The starting design is a 71-residue helical minibinder that lays its first and third helices against the C-terminal domain of human glutathione S-transferase A4. All structures and binding outcomes described here are computed, not measured.

Target sequence: NLKERTLIDMYVEGTLDLLELLIMHPFLKPDDQQKEVVNMAQKAIIRYFPVFEKILRGHGQSFLVGNQLSLADVILLQTILALEEKIPNILSAFPFLQEYTVKLSNIPTIKRFLEPGSKKKPPP

Starting binder sequence: SPMEAARRAFRAAIAELLRLKENGELSEGRVQRVFRKVRRRLRESRRIQRIVLPHLQYLAELLFPYKELVH

Computed backbone of the complex, before any changes:
Amino acid sequence: NLKERTLIDMYVEGTLDLLELLIMHPFLKPDDQQKEVVNMAQKAIIRYFPVFEKILRGHGQSFLVGNQLSLADVILLQTILALEEKIPNILSAFPFLQEYTVKLSNIPTIKRFLEPGSKKKPPP
Amino acid sequence: SPMEAARRAFRAAIAELLRLKENGELSEGRVQRVFRKVRRRLRESRRIQRIVLPHLQYLAELLFPYKELVH
């Protein structure tokens, strides 16, 4: 579906801004790492999570695009989980994203990759 | 700079993985080819490789199960 592909591409591009910051932040000096965590949290809470929260609330479905898992969901989930490891209550203002994260994390194949001690889970 | 090279390699890898998934061409062989390209681009910084490649691997493995579910 061309419309759905366009939405997936757009949501992926938006989420990559955050994911890039998360991946690159360990290269910073230790004092700058903590400042970057705050910067990432502010961007997520102000610019990105409200958009995705509105999308989920607006259509009432479990996934960002359509009624099935897509690349947009996978990238957003990875970003959220990495942020939650650094800032456990980062989703406190976003109940639809909270439920979304729980639902996706309990999909059997994803849950298996997220289990503590899994050799496939990337470091925080 | 090494940081800019890492950003470009990461974005290029993500874009290629997404194209492969959307075209129905995602496979372990194609994913390994993407990773070899990233290793080559980042060969001068093992620290950067050790951070970038696990994130790419995690994303690629999540993509594999959903490719199978679509079939």

The binder's first helix runs along target Leu16, Leu19, Ile23 and Met24, forming salt bridges with Asp17 and Glu20. Its third helix stretches from target Phe27 past Val74 and Gln78 to Ile110 and Phe113. Each mutant is compared with the template, the best design up to that point.

The first mutant combines Glu61→Asp and Pro65→Ile in the third helix. Glu61 touches target Phe113 and pairs with Lys120, while Pro65 rests on target Thr109. Predicted binding is improved, and both changes are kept. Asp61 retains the Phe113 contact without the salt bridge, and Ile65 reaches target Thr109, Ile110 and Phe113. Broader nonpolar contact and a more regular helix may contribute, though the two changes are not separated.

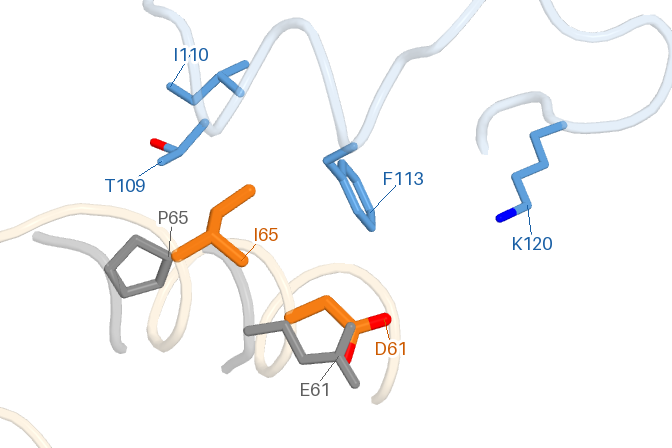
Pro65→Ile and Glu61→Asp with target Thr109, Ile110, Phe113 and Lys120; old side chains are gray, new ones orange and target residues blue. Dashes in these pictures mark polar contacts in a single prediction; the text goes by what most predictions agree on, which may be fewer bonds.

His55→Leu replaces a third-helix residue that touches target Ile23 and Pro123. Predicted affinity decreases, so histidine stays. Leucine meets target Leu19, Ile23, Gln78 and Pro122, but binder positions 54, 55 and 58 all lose target Pro123, suggesting a poorer fit against that loop.

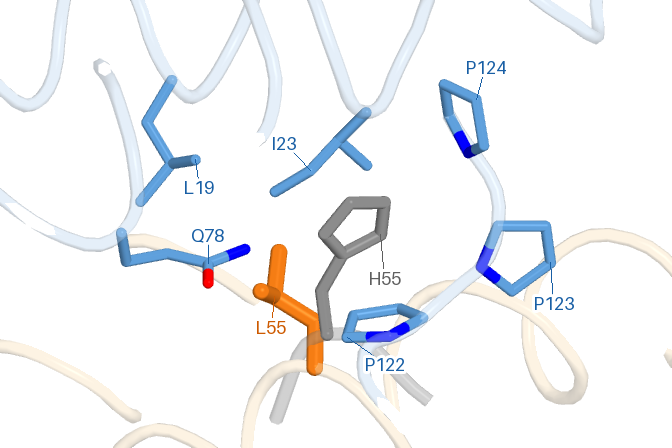
His55→Leu with target Leu19, Ile23, Gln78, Pro122 and Pro123.

Ile48→Ala and Leu59→Ser shorten third-helix side chains that contact target Phe27 and Ile75, respectively. The pair is predicted to boost binding greatly and enters the template. Ala48 still touches Phe27, now joined by binder Ala6, and Ser59 hydrogen-bonds to target Gln78. The polar bond or closer seating of the helices could account for the gain, but neither change is tested alone.

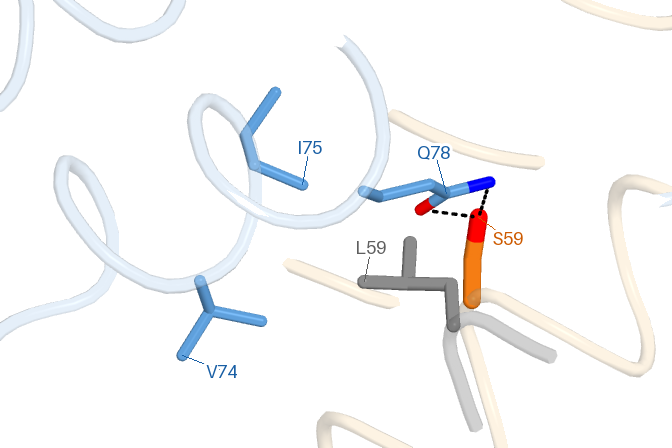
Leu59→Ser with target Val74, Ile75 and Gln78.

In the first helix, Arg7→Ile alters a residue that lies against target Met24 and forms a salt bridge with Glu20. This mutant is a poorer predicted binder and is set aside. Isoleucine touches only Glu20, probably lacking both the charge and the reach that suit this spot.

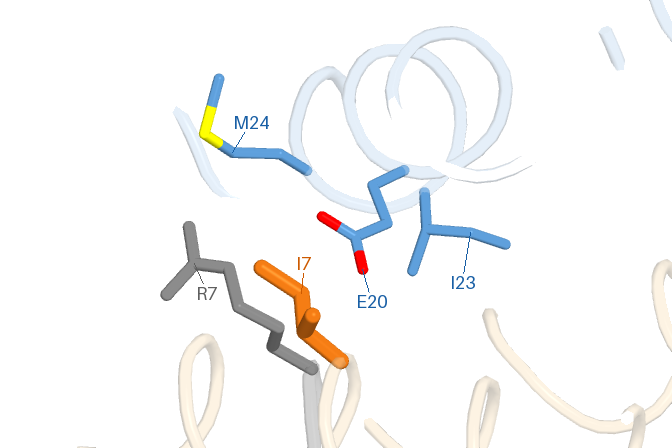
Arg7→Ile beside target Glu20, Ile23 and Met24.

His55→Trp enlarges the ring lying between target Ile23 and Pro123. The change is expected to hurt binding and is dropped. Tryptophan keeps both neighbors, adds target Leu19, Leu22 and Ala82, and hydrogen-bonds through its backbone to target Gln78. However, binder Met3, Ala6 and Pro54 lose contacts, so the bulk may unsettle packing elsewhere.

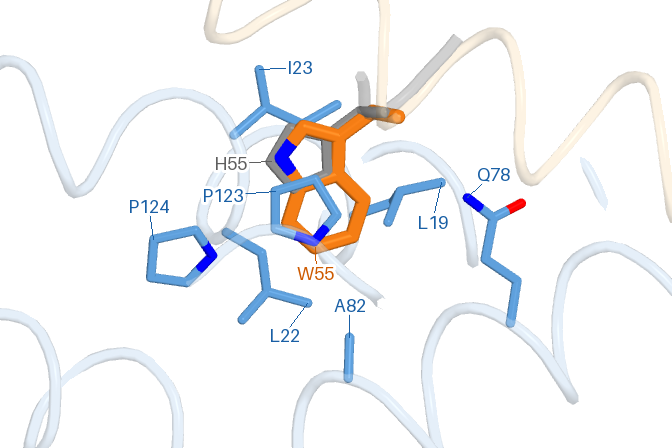
His55→Trp among target Leu19, Leu22, Ile23, Gln78, Ala82 and Pro123.

Ile65→Val trims a side chain that, in the current template, rests on target Thr109 and Phe113. Predicted binding is essentially unchanged, and isoleucine remains. Valine covers both residues along with target Ile110, so either compact, branched side chain appears adequate.

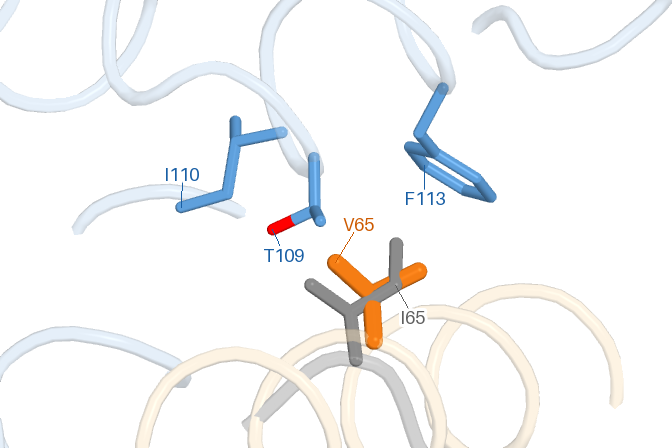
Ile65→Val against target Thr109, Ile110 and Phe113.

Ile65→Tyr puts an aromatic ring where isoleucine meets the same two target residues. Predicted affinity falls, leaving the template as it is. Tyrosine still touches just Thr109 and Phe113, suggesting that its extra bulk finds no additional surface to cover.

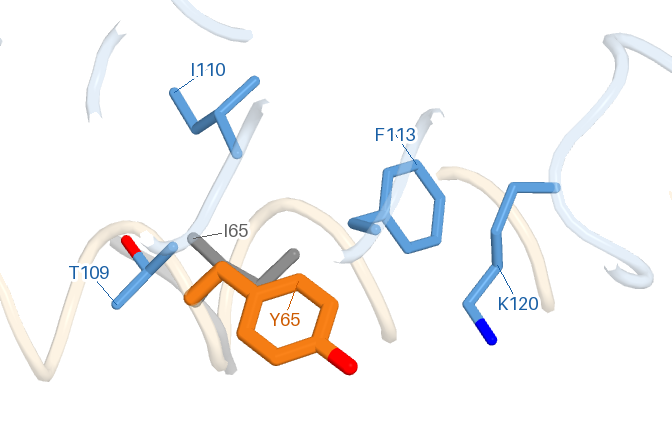
Ile65→Tyr with target Thr109, Ile110, Phe113 and Lys120.

The next mutant pairs Met3→Ile with His55→Trp. Met3, in the first helix, spans target Met24, Phe27 and Leu28, while His55 touches target Ile23 and Pro123. Predicted binding is sharply reduced, and neither change is kept. Ile3 reaches only Phe27, and Trp55 gains target Leu19, Ala82 and a backbone hydrogen bond to Gln78 but loses Pro123. The drop exceeds that for tryptophan alone, which suggests that methionine's length matters, at least in this combination.

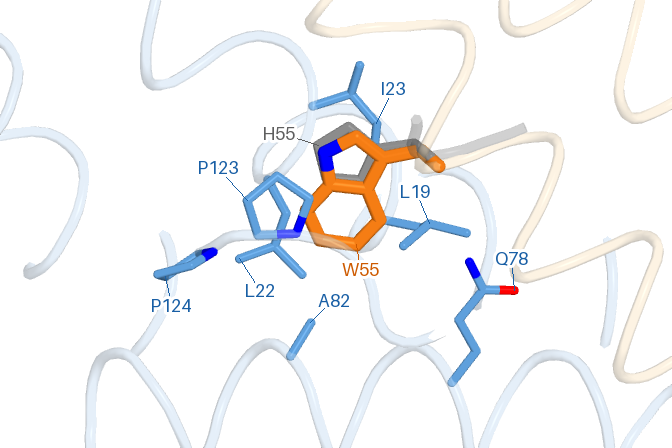
His55→Trp with target Leu19, Ile23, Gln78, Ala82 and Pro123.

Ile65→Phe offers target Thr109 and Phe113 a purely nonpolar ring in place of isoleucine. It is predicted to diminish binding and is not retained. The ring keeps the same partners, while binder Leu69 loses target Leu69 and Ile110. Taken with the tyrosine result, this points to ring size or shape, rather than the hydroxyl, as the likely problem.

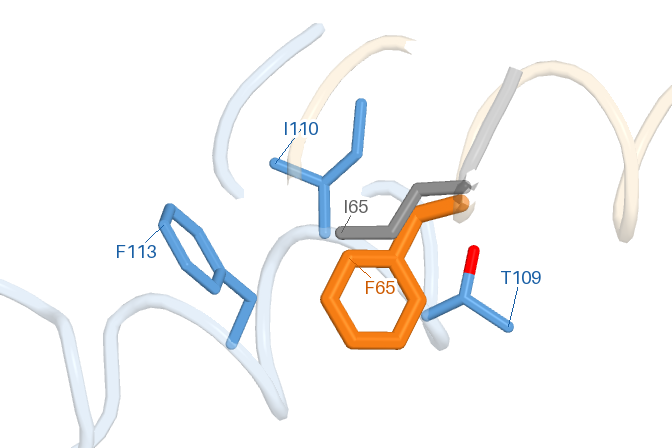
Ile65→Phe against target Thr109, Ile110 and Phe113.

Phe10→Trp expands a first-helix ring seated on target Leu19 and Ile23. Predicted affinity increases, and the mutant becomes the template. Tryptophan holds both contacts and extends to target Leu16 and Glu20. Fuller coverage of this target helix probably outweighs the lost contact between binder Met3 and target Met24.

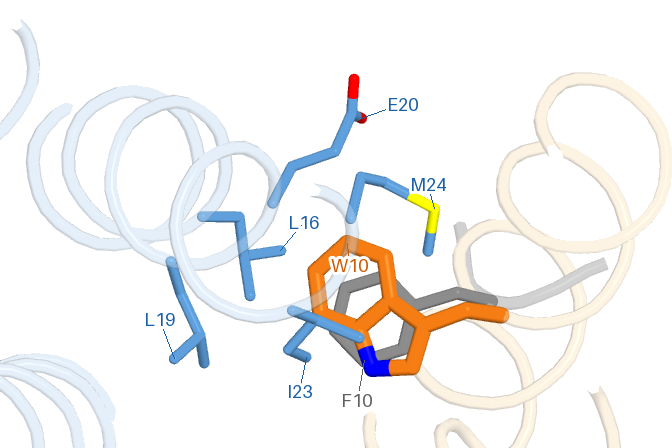
Phe10→Trp along target Leu16, Leu19, Glu20, Ile23 and Met24.

Glu22→Ala and Asn23→Arg lie at the end of the first helix. Glu22 touches target Leu71 and sits near the similarly charged target Asp9, whereas Asn23 has no consistent partner. Predicted binding stays about the same, and neither is adopted. Ala22 only grazes Leu71, and Arg23 makes no lasting contact. Relief of charge repulsion may be offset by lost packing.

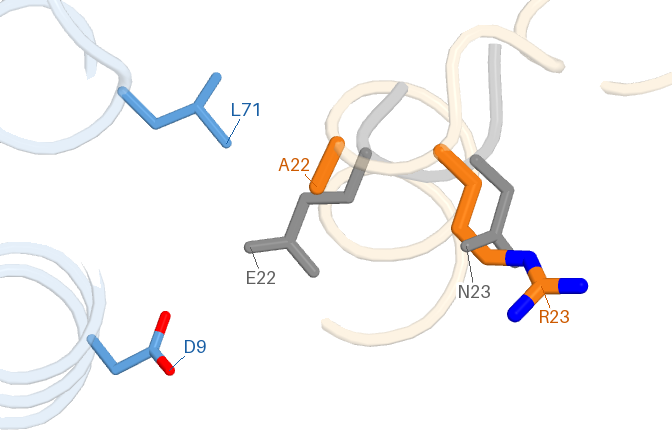
Glu22→Ala and Asn23→Arg with target Asp9 and Leu71.

In the third helix, Pro54→Ile accompanies Tyr66→Met. Pro54 touches target Pro123, and Tyr66 lies across target Leu69, Ser70, Leu71 and Val74. The mutant is a comparable predicted binder, so the template stands. Met66 keeps tyrosine's partners and Ile54 adds target Pro122, but binder His55 and Tyr58 lose Pro123, possibly an even trade.

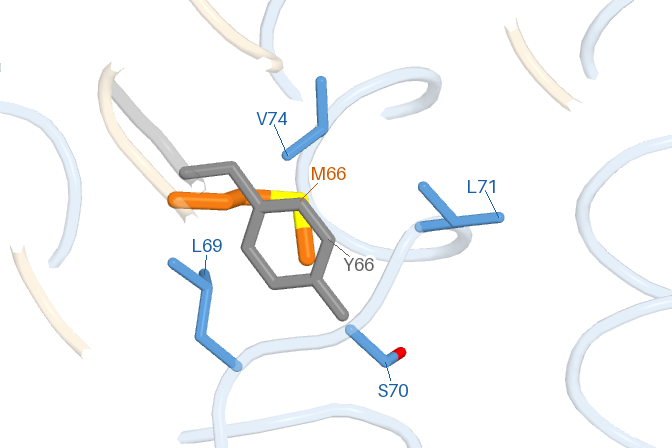
Tyr66→Met with target Leu69, Ser70, Leu71 and Val74.

Ala15→His enlarges a first-helix residue that has no regular contact with the target. The change is expected neither to help nor to hurt, and alanine stays. Histidine lies against target Glu13 and hydrogen-bonds to it, but such a bond may do little more than replace bonds to water.

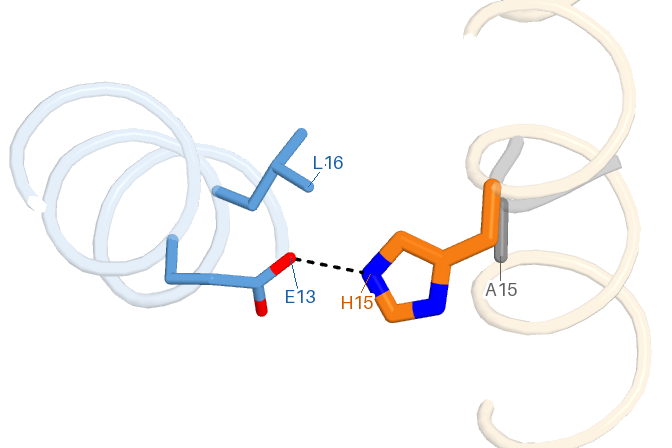
Ala15→His near target Glu13 and Leu16.

Lys21→Ala removes a long, charged first-helix side chain that only brushes target Leu71. The result is a better predicted binder, and the change is kept. Alanine is just as marginal against Leu71, while binder Met3 regains target Met24 and binder Leu63 meets target Val74. The local contacts do not explain the gain, though alanine's preference for helices might contribute.

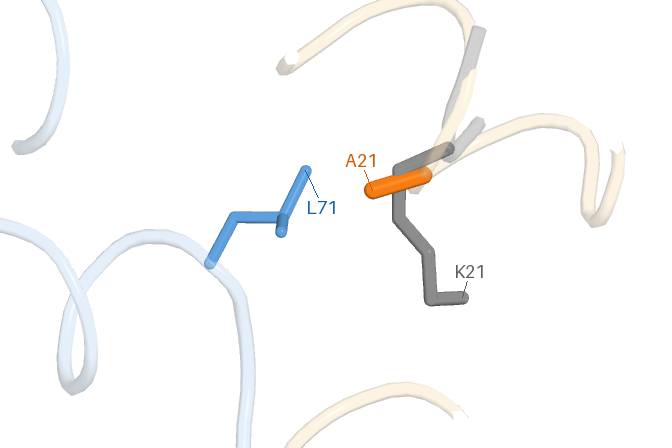
Lys21→Ala near target Leu71.

The best design overall carries Phe10→Trp, Lys21→Ala, Ile48→Ala, Leu59→Ser, Glu61→Asp and Pro65→Ile. Its interface is modelled with confidence, and its predicted binding is far better than that of the starting design.

Its sequence is: SPMEAARRAWRAAIAELLRLAENGELSEGRVQRVFRKVRRRLRESRRAQRIVLPHLQYSADLLFIYKELVH

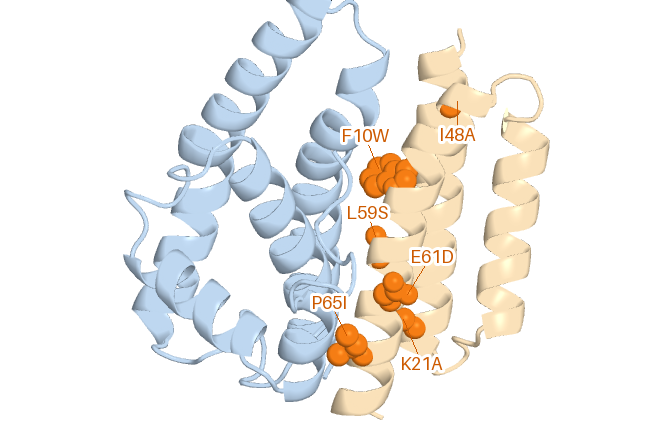
The final complex, with the target pale blue, the binder pale orange and side chains that differ from the start as orange spheres.

Against this target, the predictions favor closely fitted nonpolar side chains with well-placed polar partners. On the binder's first helix, that means a large aromatic at position 10, a long flexible residue at 3, and arginines at 7 and 11 facing the target's acidic stretch of Glu13, Asp17 and Glu20. Alanine is preferred to lysine at 21.

On the third helix, the predictions favor small residues at 48 and 59 as a pair, with Ser59 bonding to target Gln78. They also favor histidine at 55, beside the target's proline-rich loop, and isoleucine or valine at 65, which joins binder Tyr58 and Leu62 around target Phe113. Changes to avoid are aromatic rings at 65, leucine or tryptophan at 55, and isoleucine at 7 and probably at 3. Extra contacts alone, as at positions 15 and 55, do not ensure better predicted binding.